# Designing a minibinder against an SRPBCC family protein

The target is an SRPBCC family protein from Chloroflexota, possibly a single domain of it.

Target sequence: MSGPLVLKPQSVEIDAPRELVFQMLTSFRRGRIAGDDSESSRLVSEHGNTKIVEFRTKAGPFTYTTLEEVMLFPPEKIAFRHLKGPLHFSEEEFTFEETADGQTFMTHSGSFIWNTFPFFGWFGGVIYTRPMYHRVIRKHLAVVKDAAEARAARSHVFRRQQ

Starting minibinder: DDGDMYPELIGVDYDPDEKTLTADVNVYDANGNVATFTTKIDYSGDDIIIETEYDGDTDTVVLNEDASDEEREAAREFIEKAIKYLEENQ

A model of the two together, with the target as the first chain:
């Protein structure tokens, strides 16, 4: 088998506390982040900080279903390992750093193994899967930023009214 | 359907002076949904630069010294095979 194809790390700065961002991303019971029409989730099982989650992800005209092991390291990291789906043995993570101003610097990184035989091992991974994966991640990070900032703004308003 | 994808090479060309390979590829799912990609691979230097365009977005990956030897070698082998194919069918 070829070694894994590495995803280009992508980052976003979020004007929201790290704990809020982390909590929003790990609430798999709701199924979808507000405003995100490209990804939904369903909690299948959990044991402590390890969860089994089914994701549905829209990538261009395609929809993928994946089953993933999600391991939580609050508040600084979420790790994903693909158990079932088109990207067998893919491993990804989100990391969260708190900035000096109390904001969040969120980074996605990961790798995948493109294991489609007989024709499209490396070629399929490089020409199609990695670019599409990068696009999906970029859009997802933008949605997370927007949703977290909106939630943080609502929480600040409530505190001022009290 | 469980996510089978079917690529179709629409066109491929290369420039031996610029040392670039360009490919147009359709990718289909089992339901007939399609995505079209244009890929350019620049192999003129030690690093391999791969640019892929989809739906107005461009993604660039550079296979430099930090990339695995396996990925760099696979890229070189693919380029060699593609050029050989083009030379035999032109």
């Amino acid at each position: 088998m070829s070694g894994p194809l590495v995803l280009k790390p992508q980052s976003v700065e979020i004007d929201a506390p790290r704990e809020l961002v982390f909590q929003m991303l790990t609430s798999f019971r709701r199924g979808r982040i507000a405003g995100d029409d490209s990804e939904s989730s369903r909690l299948v099982s959990e044991h402590g900080n390890t969860k089994i989650v089914e994701f549905r992800t829209k990538a261009g005209p395609f929809t993928y279903t994946t089953l993933e092991e999600v391991m939580l390291f609050p508040p600084e990291k979420i790790a994903f390992r693909h158990l079932k789906g088109p990207l067998h043995f893919s491993e990804e993570e989100f990391t969260f750093e708190e900035t000096a101003d109390g904001q969040t610097f969120m980074t996605h990184s990961g790798s995948f193994i493109w294991n489609t035989f007989p024709f499209f091992g490396w070629f399929g991974g490089v020409i199609y899967t990695r670019p599409m994966y990068h696009r999906v991640i970029r859009k997802h990070l933008a949605v997370v930023k927007d949703a977290a900032e909106a939630r943080a703004a609502r929480s600040h308003v409530f505190r001022r009214q009290q | 359907d469980d996510g089978d994808m079917y690529p179709e090479l629409i066109g491929v060309d290369y420039d031996p002076d610029e040392k670039t390979l360009t490919a147009d590829v359709n990718v289909y799912d089992a339901n007939g949904n399609v995505a079209t990609f244009t890929t350019k691979i620049d192999y003129s230097g030690d690093d391999i630069i791969i640019e892929t365009e989809y739906d107005g977005d461009t993604d660039t990956v550079v296979l430099n010294e930090d990339a695995s030897d396996e990925e760099r070698e696979a890229a070189r082998e693919f380029i060699e095979k593609a050029i050989k194919y083009l030379e035999e069918n032109q």

All structures and changes in binding described here are computed predictions, and none has been measured.

## Round 1: position 50

We begin with I to V at position 50, in the binder's fourth strand, and predicted affinity is essentially unchanged. I50 lies against W122 and V126 on a target helix. Valine, shorter by one carbon, keeps V126 but no longer reaches W122. Small adjustments elsewhere, such as binder F78 meeting target F119, may make up the difference. The starting design remains the best design so far.

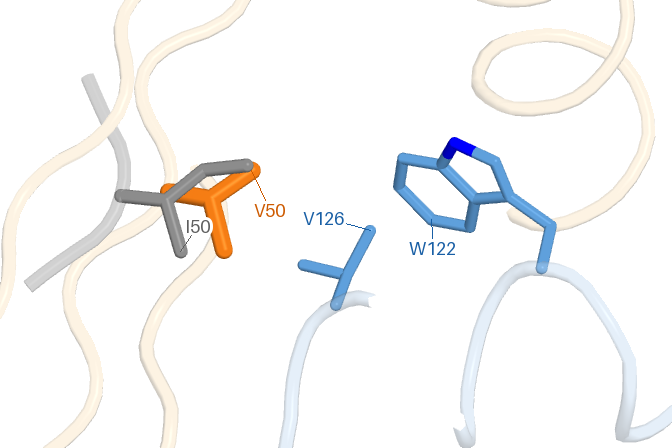
I to V at binder position 50 beside target W122 and V126, with the old side chain in gray, the new one in orange and target residues in blue. Throughout, dashed lines are the polar contacts of just the one model drawn; the discussion ignores those that don't recur across predictions.

## Round 2: position 54

With Y to D at position 54, also in the fourth strand, predicted affinity falls. The tyrosine spreads over target G60, M132 and R135. Aspartate forms a salt bridge and a backbone hydrogen bond with R135, but gives up G60 and M132, while neighboring binder D55 loses its own salt bridge to that arginine. The likely reading is that we have surrendered the ring's packing just to move a charge pair along the chain. Y54 stays.

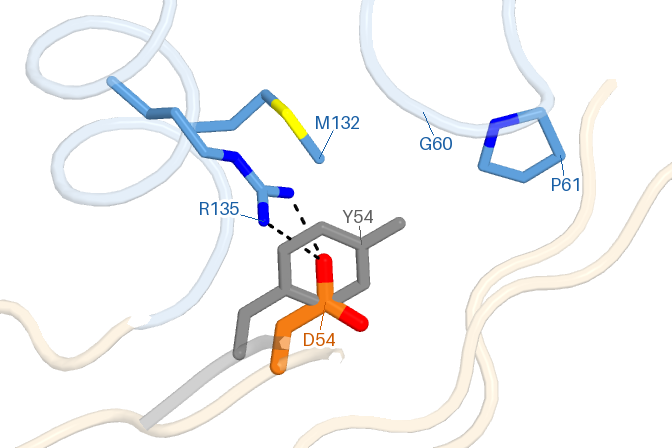
Y to D at binder position 54, with target G60, P61, M132 and R135.

## Round 3: position 35

Changing A to M at position 35, in the third strand, lowers predicted affinity. Alanine sits against target P61 and F62, and methionine keeps both while extending to G60, Y128 and M132. The contacts alone do not explain the drop. Possibly the longer, flexible side chain crowds a spot that a methyl group already fills well. We keep the alanine.

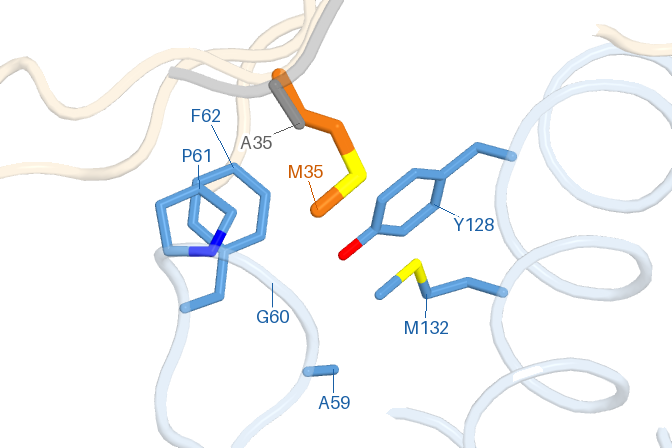
A to M at binder position 35, with target A59, G60, P61, F62, Y128 and M132.

## Round 4: position 33

Next comes N to W at position 33, on the same strand, and predicted affinity falls sharply. The asparagine rests on target F62. An indole might seem a natural partner for that ring, but the model finds no reliable way to dock this variant, so there are no new contacts to read. Too much bulk is a plausible cause, and the substitution is discarded.

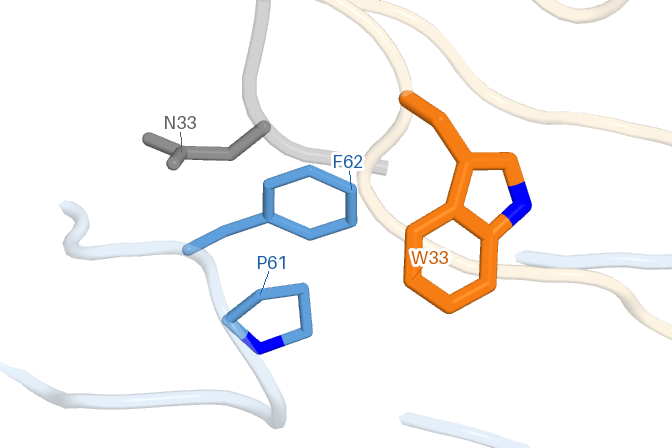
N to W at binder position 33, with the variant laid onto the earlier pose beside target P61 and F62.

## Round 5: positions 37, 59 and 70

This round combines F to Y at position 37, D to E at position 59 and E to K at position 70. Predicted affinity falls. In the third strand, Y37 covers target Y128 and M132 just as phenylalanine does. In the binder's first helix, K70 trades a hydrogen bond to the backbone of target G3 for one to target S2.

More changes in the fifth strand. D59 has a salt bridge to target K8 and a hydrogen bond to target H134, whereas the longer glutamate loses both and pairs with target R138. Binder T60 also loses its backbone hydrogen bond to K8, and binder I50 comes off the target helix. That rearrangement may be the cost, but we cannot assign it to one substitution. None is kept.

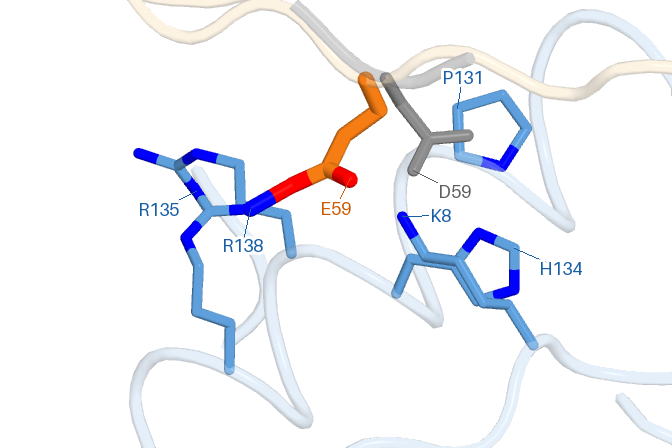
D to E at binder position 59, with target K8, P131, H134, R135 and R138.

## Round 6: position 70

On its own, E to S at position 70 leaves predicted affinity about level. The glutamate's hydrogen bond to the backbone of target G3 disappears, and serine finds no lasting partner. This suggests that the bond is worth little, as is common near a chain terminus where water competes freely. With nothing gained, E70 remains.

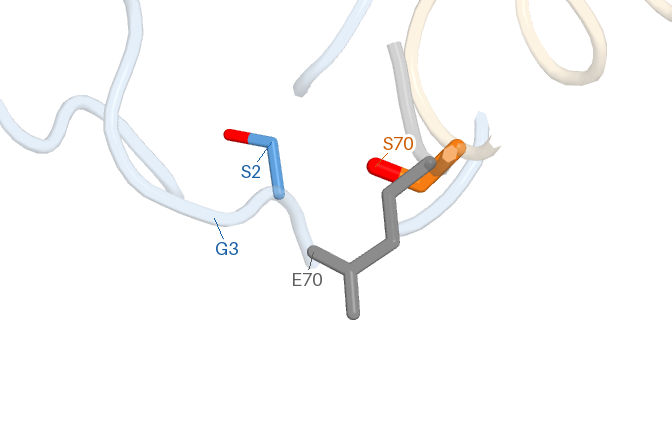
E to S at binder position 70, near target S2 and G3.

## Round 7: positions 54, 59 and 70

Here we have Y to K at position 54, D to P at position 59 and E to P at position 70, and predicted affinity drops steeply. No dependable complex emerges. Lysine puts a positive charge where the tyrosine lies against target R135. Proline at 59 removes the carboxylate that engages target K8 and H134, and leaves a strand without one of its backbone amide hydrogens. Proline at 70 restricts the backbone in the helix. Any of these could contribute, and all are set aside.

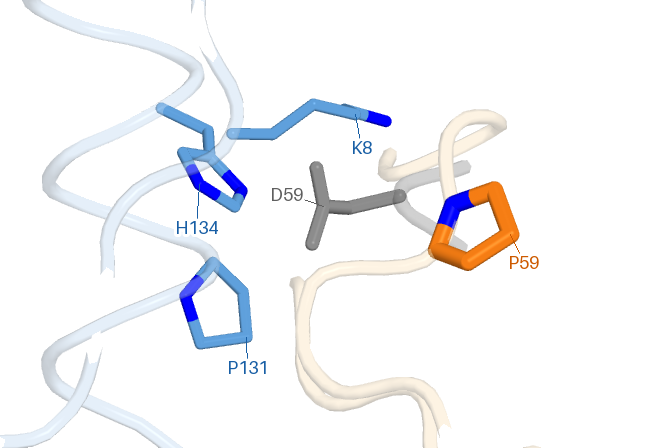
D to P at binder position 59, with the variant laid onto the earlier pose near target K8, P131 and H134.

## Round 8: position 59

A single substitution, D to K at position 59, produces a large fall in predicted affinity. Again the model cannot place the binder with confidence. The aspartate pairs with target K8 and sits against P131 and H134, close to the target's R135 and R138. Reversing its charge probably turns attraction into repulsion. Since the glutamate and proline variants also fare poorly, albeit alongside other changes, a short acidic side chain looks best suited here. D59 stays.

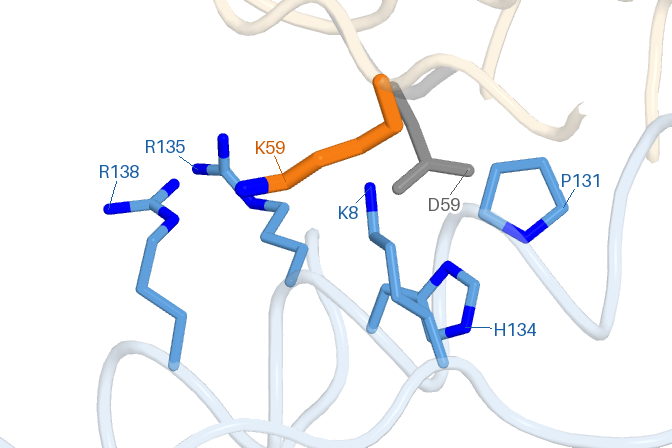
D to K at binder position 59, with the variant laid onto the earlier pose near target K8, P131, H134, R135 and R138.

## Round 9: position 70

Predicted affinity holds steady with E to Q at position 70. Glutamine preserves the hydrogen bond to the backbone of target G3 while removing the charge. Taken with the serine result, this implies that neither the charge nor the bond matters much. The starting sequence is still the best design so far.

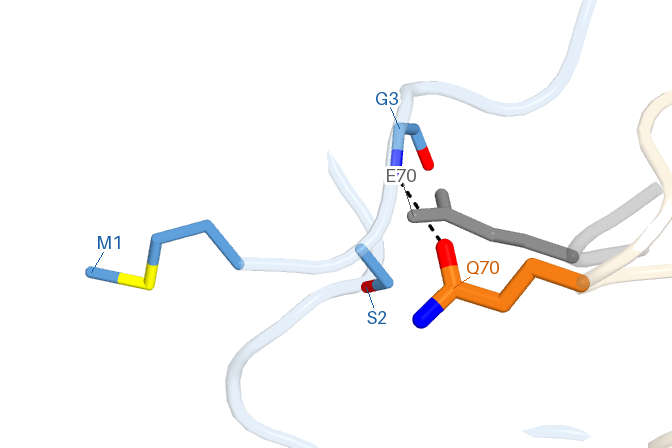
E to Q at binder position 70, near target M1, S2 and G3.

## Round 10: position 33

With N to D at position 33, predicted affinity goes down. Aspartate touches target F62 as asparagine does, and binder M5 even picks up target Y64, so the contacts offer no clear explanation. The two side chains are nearly the same shape, which points to the cost of holding a charge against a nonpolar ring. Given the tryptophan result too, this position appears to prefer something compact and neutral. We retain N33.

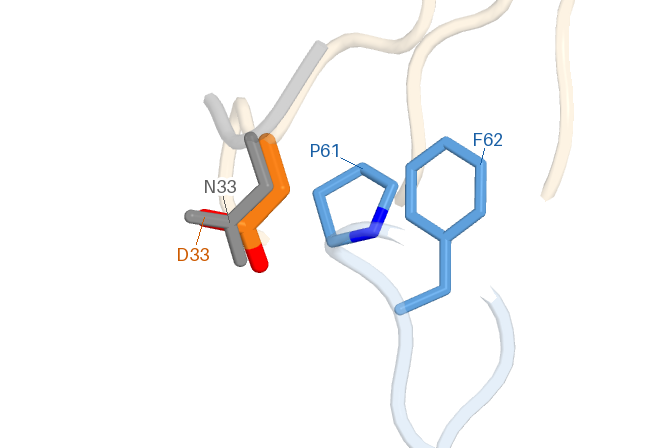
N to D at binder position 33, beside target P61 and F62.

## Round 11: positions 5, 71 and 75

The substitutions are M to I at position 5, E to D at position 71 and A to W at position 75. Predicted affinity rises. In the binder's N-terminal loop, methionine touches target F62 and Y128, while the branched isoleucine keeps Y128 and exchanges F62 for W114. In the first helix, E71 contacts target L5 and forms a salt bridge with R130, whereas D71 hydrogen bonds to target S2 and lies against W122. Alanine at 75 touches only target W122, and tryptophan extends across F123, V126 and I127 as well.

The binder also shifts on the target. Its D59 loses the salt bridge to K8 and now rests against R130, so that particular bridge seems dispensable. Better nonpolar packing may account for the gain, but no individual substitution can be credited. All three go forward in the new best design so far.

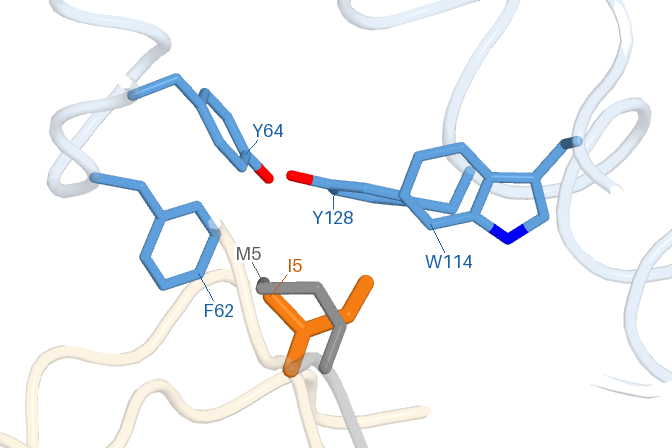
M to I at binder position 5, with target F62, Y64, W114 and Y128.

## Round 12: position 55

Lengthening D to E at position 55, in the loop between the fourth and fifth strands, makes no real difference to predicted affinity. Glutamate keeps the salt bridge to target R135, though it loses the aspartate's close packing against that residue. Either acid apparently serves, perhaps because a loop can absorb the extra length. We continue with D55.

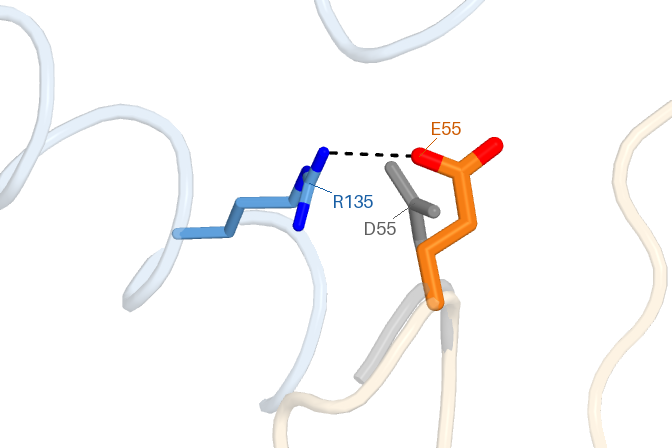
D to E at binder position 55, beside target R135.

## Round 13: position 61

When we substitute V to Y at position 61, in the fifth strand, predicted affinity rises. Both side chains contact target V126 and R130, but tyrosine offers a broader surface, and aromatic rings often lie favorably along an arginine. Nearby, binder D59 moves its packing from R130 to H134, and binder F37 gains target I127. A closer fit along the target helix is the likely explanation. Y61 joins the best design so far.

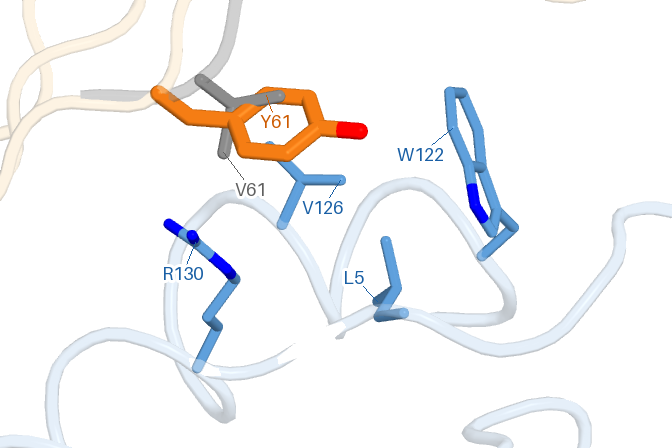
V to Y at binder position 61, with target L5, W122, V126 and R130.

## Round 14: positions 52, 57 and 74

This variant carries T to Y at position 52, D to W at position 57 and A to F at position 74, and predicted affinity falls a long way. The binder docks in a different orientation. In the fourth strand, Y52 retains threonine's hydrogen bond to the backbone of target I127 but leaves P131 for Y128 and M132. In the fifth, W57 loses the aspartate's salt bridges to target R135 and R138 and lands on G60 and P61. In the helix, alanine only grazes target F123, while F74 meets V126.

Each ring finds a partner, yet the complex as a whole is predicted to be weaker. Lost charge pairing and excess bulk are both plausible causes, and this round cannot separate them. None of the substitutions is retained.

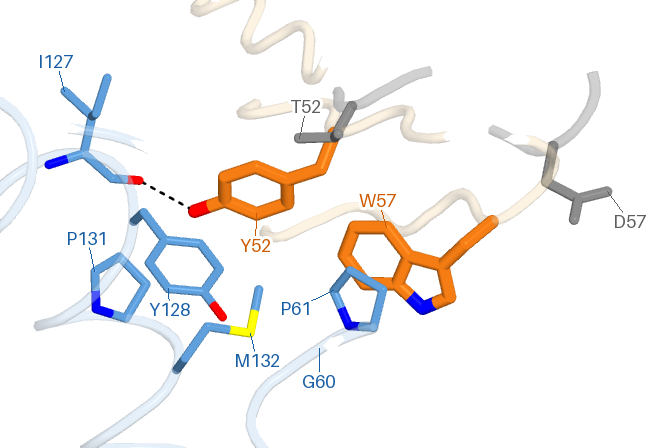
T to Y at binder position 52 and D to W at position 57, with the old binder laid onto the new pose near target G60, P61, I127, Y128, P131 and M132.

## Round 15: position 75

Taking W to A at position 75 restores the starting residue, and predicted affinity rises. Tryptophan spans target W122, F123, V126 and I127, while alanine touches just F123. However, the binder's first two strands now engage a target loop rich in phenylalanine: binder P7 meets F117, L9 meets F119 and V25 meets F120. The indole may have been propping that side of the interface open. The result also suggests that the gain in round 11 owed more to I5, D71 or both, although Y61 has since changed the context. A75 is kept.

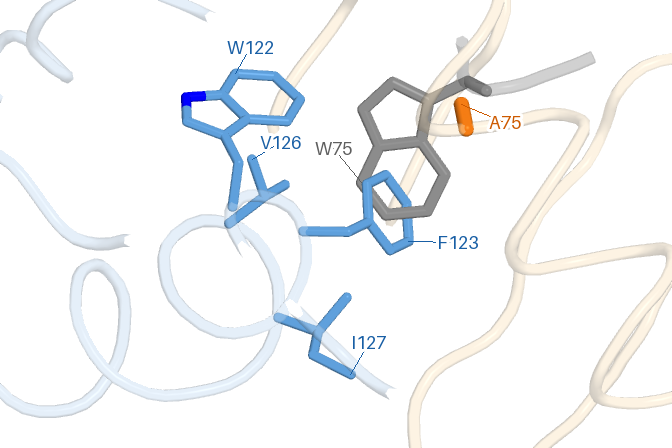
W to A at binder position 75, with target W122, F123, V126 and I127.

## The resulting design

The design from round 15 is the best overall. It differs from the start by M to I at position 5, V to Y at position 61 and E to D at position 71. Its predicted affinity is much higher, and its interface is modelled with confidence.

Final sequence: DDGDIYPELIGVDYDPDEKTLTADVNVYDANGNVATFTTKIDYSGDDIIIETEYDGDTDTYVLNEDASDEDREAAREFIEKAIKYLEENQ

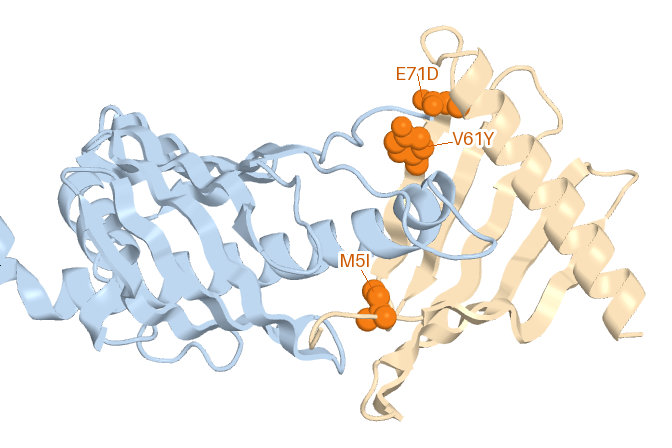
The final complex, with the target in pale blue, the binder in pale orange and the side chains that differ from the start as orange spheres.

## What this target wants from a binder

The predictions favor a broad nonpolar face against the target's aromatic loop and the helix that follows it. Binder I5, P7, L9 and V25 cover target W114 and F117 through F120, while binder F37, I50 and F78 meet F123, V126, I127 and Y128. Beside target P61 and F62, the preference is for compact, neutral residues such as binder N33 and A35. Binder position 75 also does better small.

Along the basic stretch of the target helix, the predictions favor rings and acids together. Binder Y61 lies against target R130, and binder Y54 against M132 and R135. Acids at binder positions 55, 57 and 59 pair with target R130, R135 and R138. Position 55 accepts either acid, while 59 appears to prefer aspartate. D71 reaches target S2 and W122, though its own contribution is untested, and position 70 tolerates serine or glutamine.

The changes to avoid, by these predictions, are a positive charge at binder position 59, an acid in place of Y54, a negative charge at 33, and extra bulk at 33, 35 or 75. A larger side chain can touch more of the target and still lower predicted affinity, so each substitution is best judged by how the whole binder sits afterward.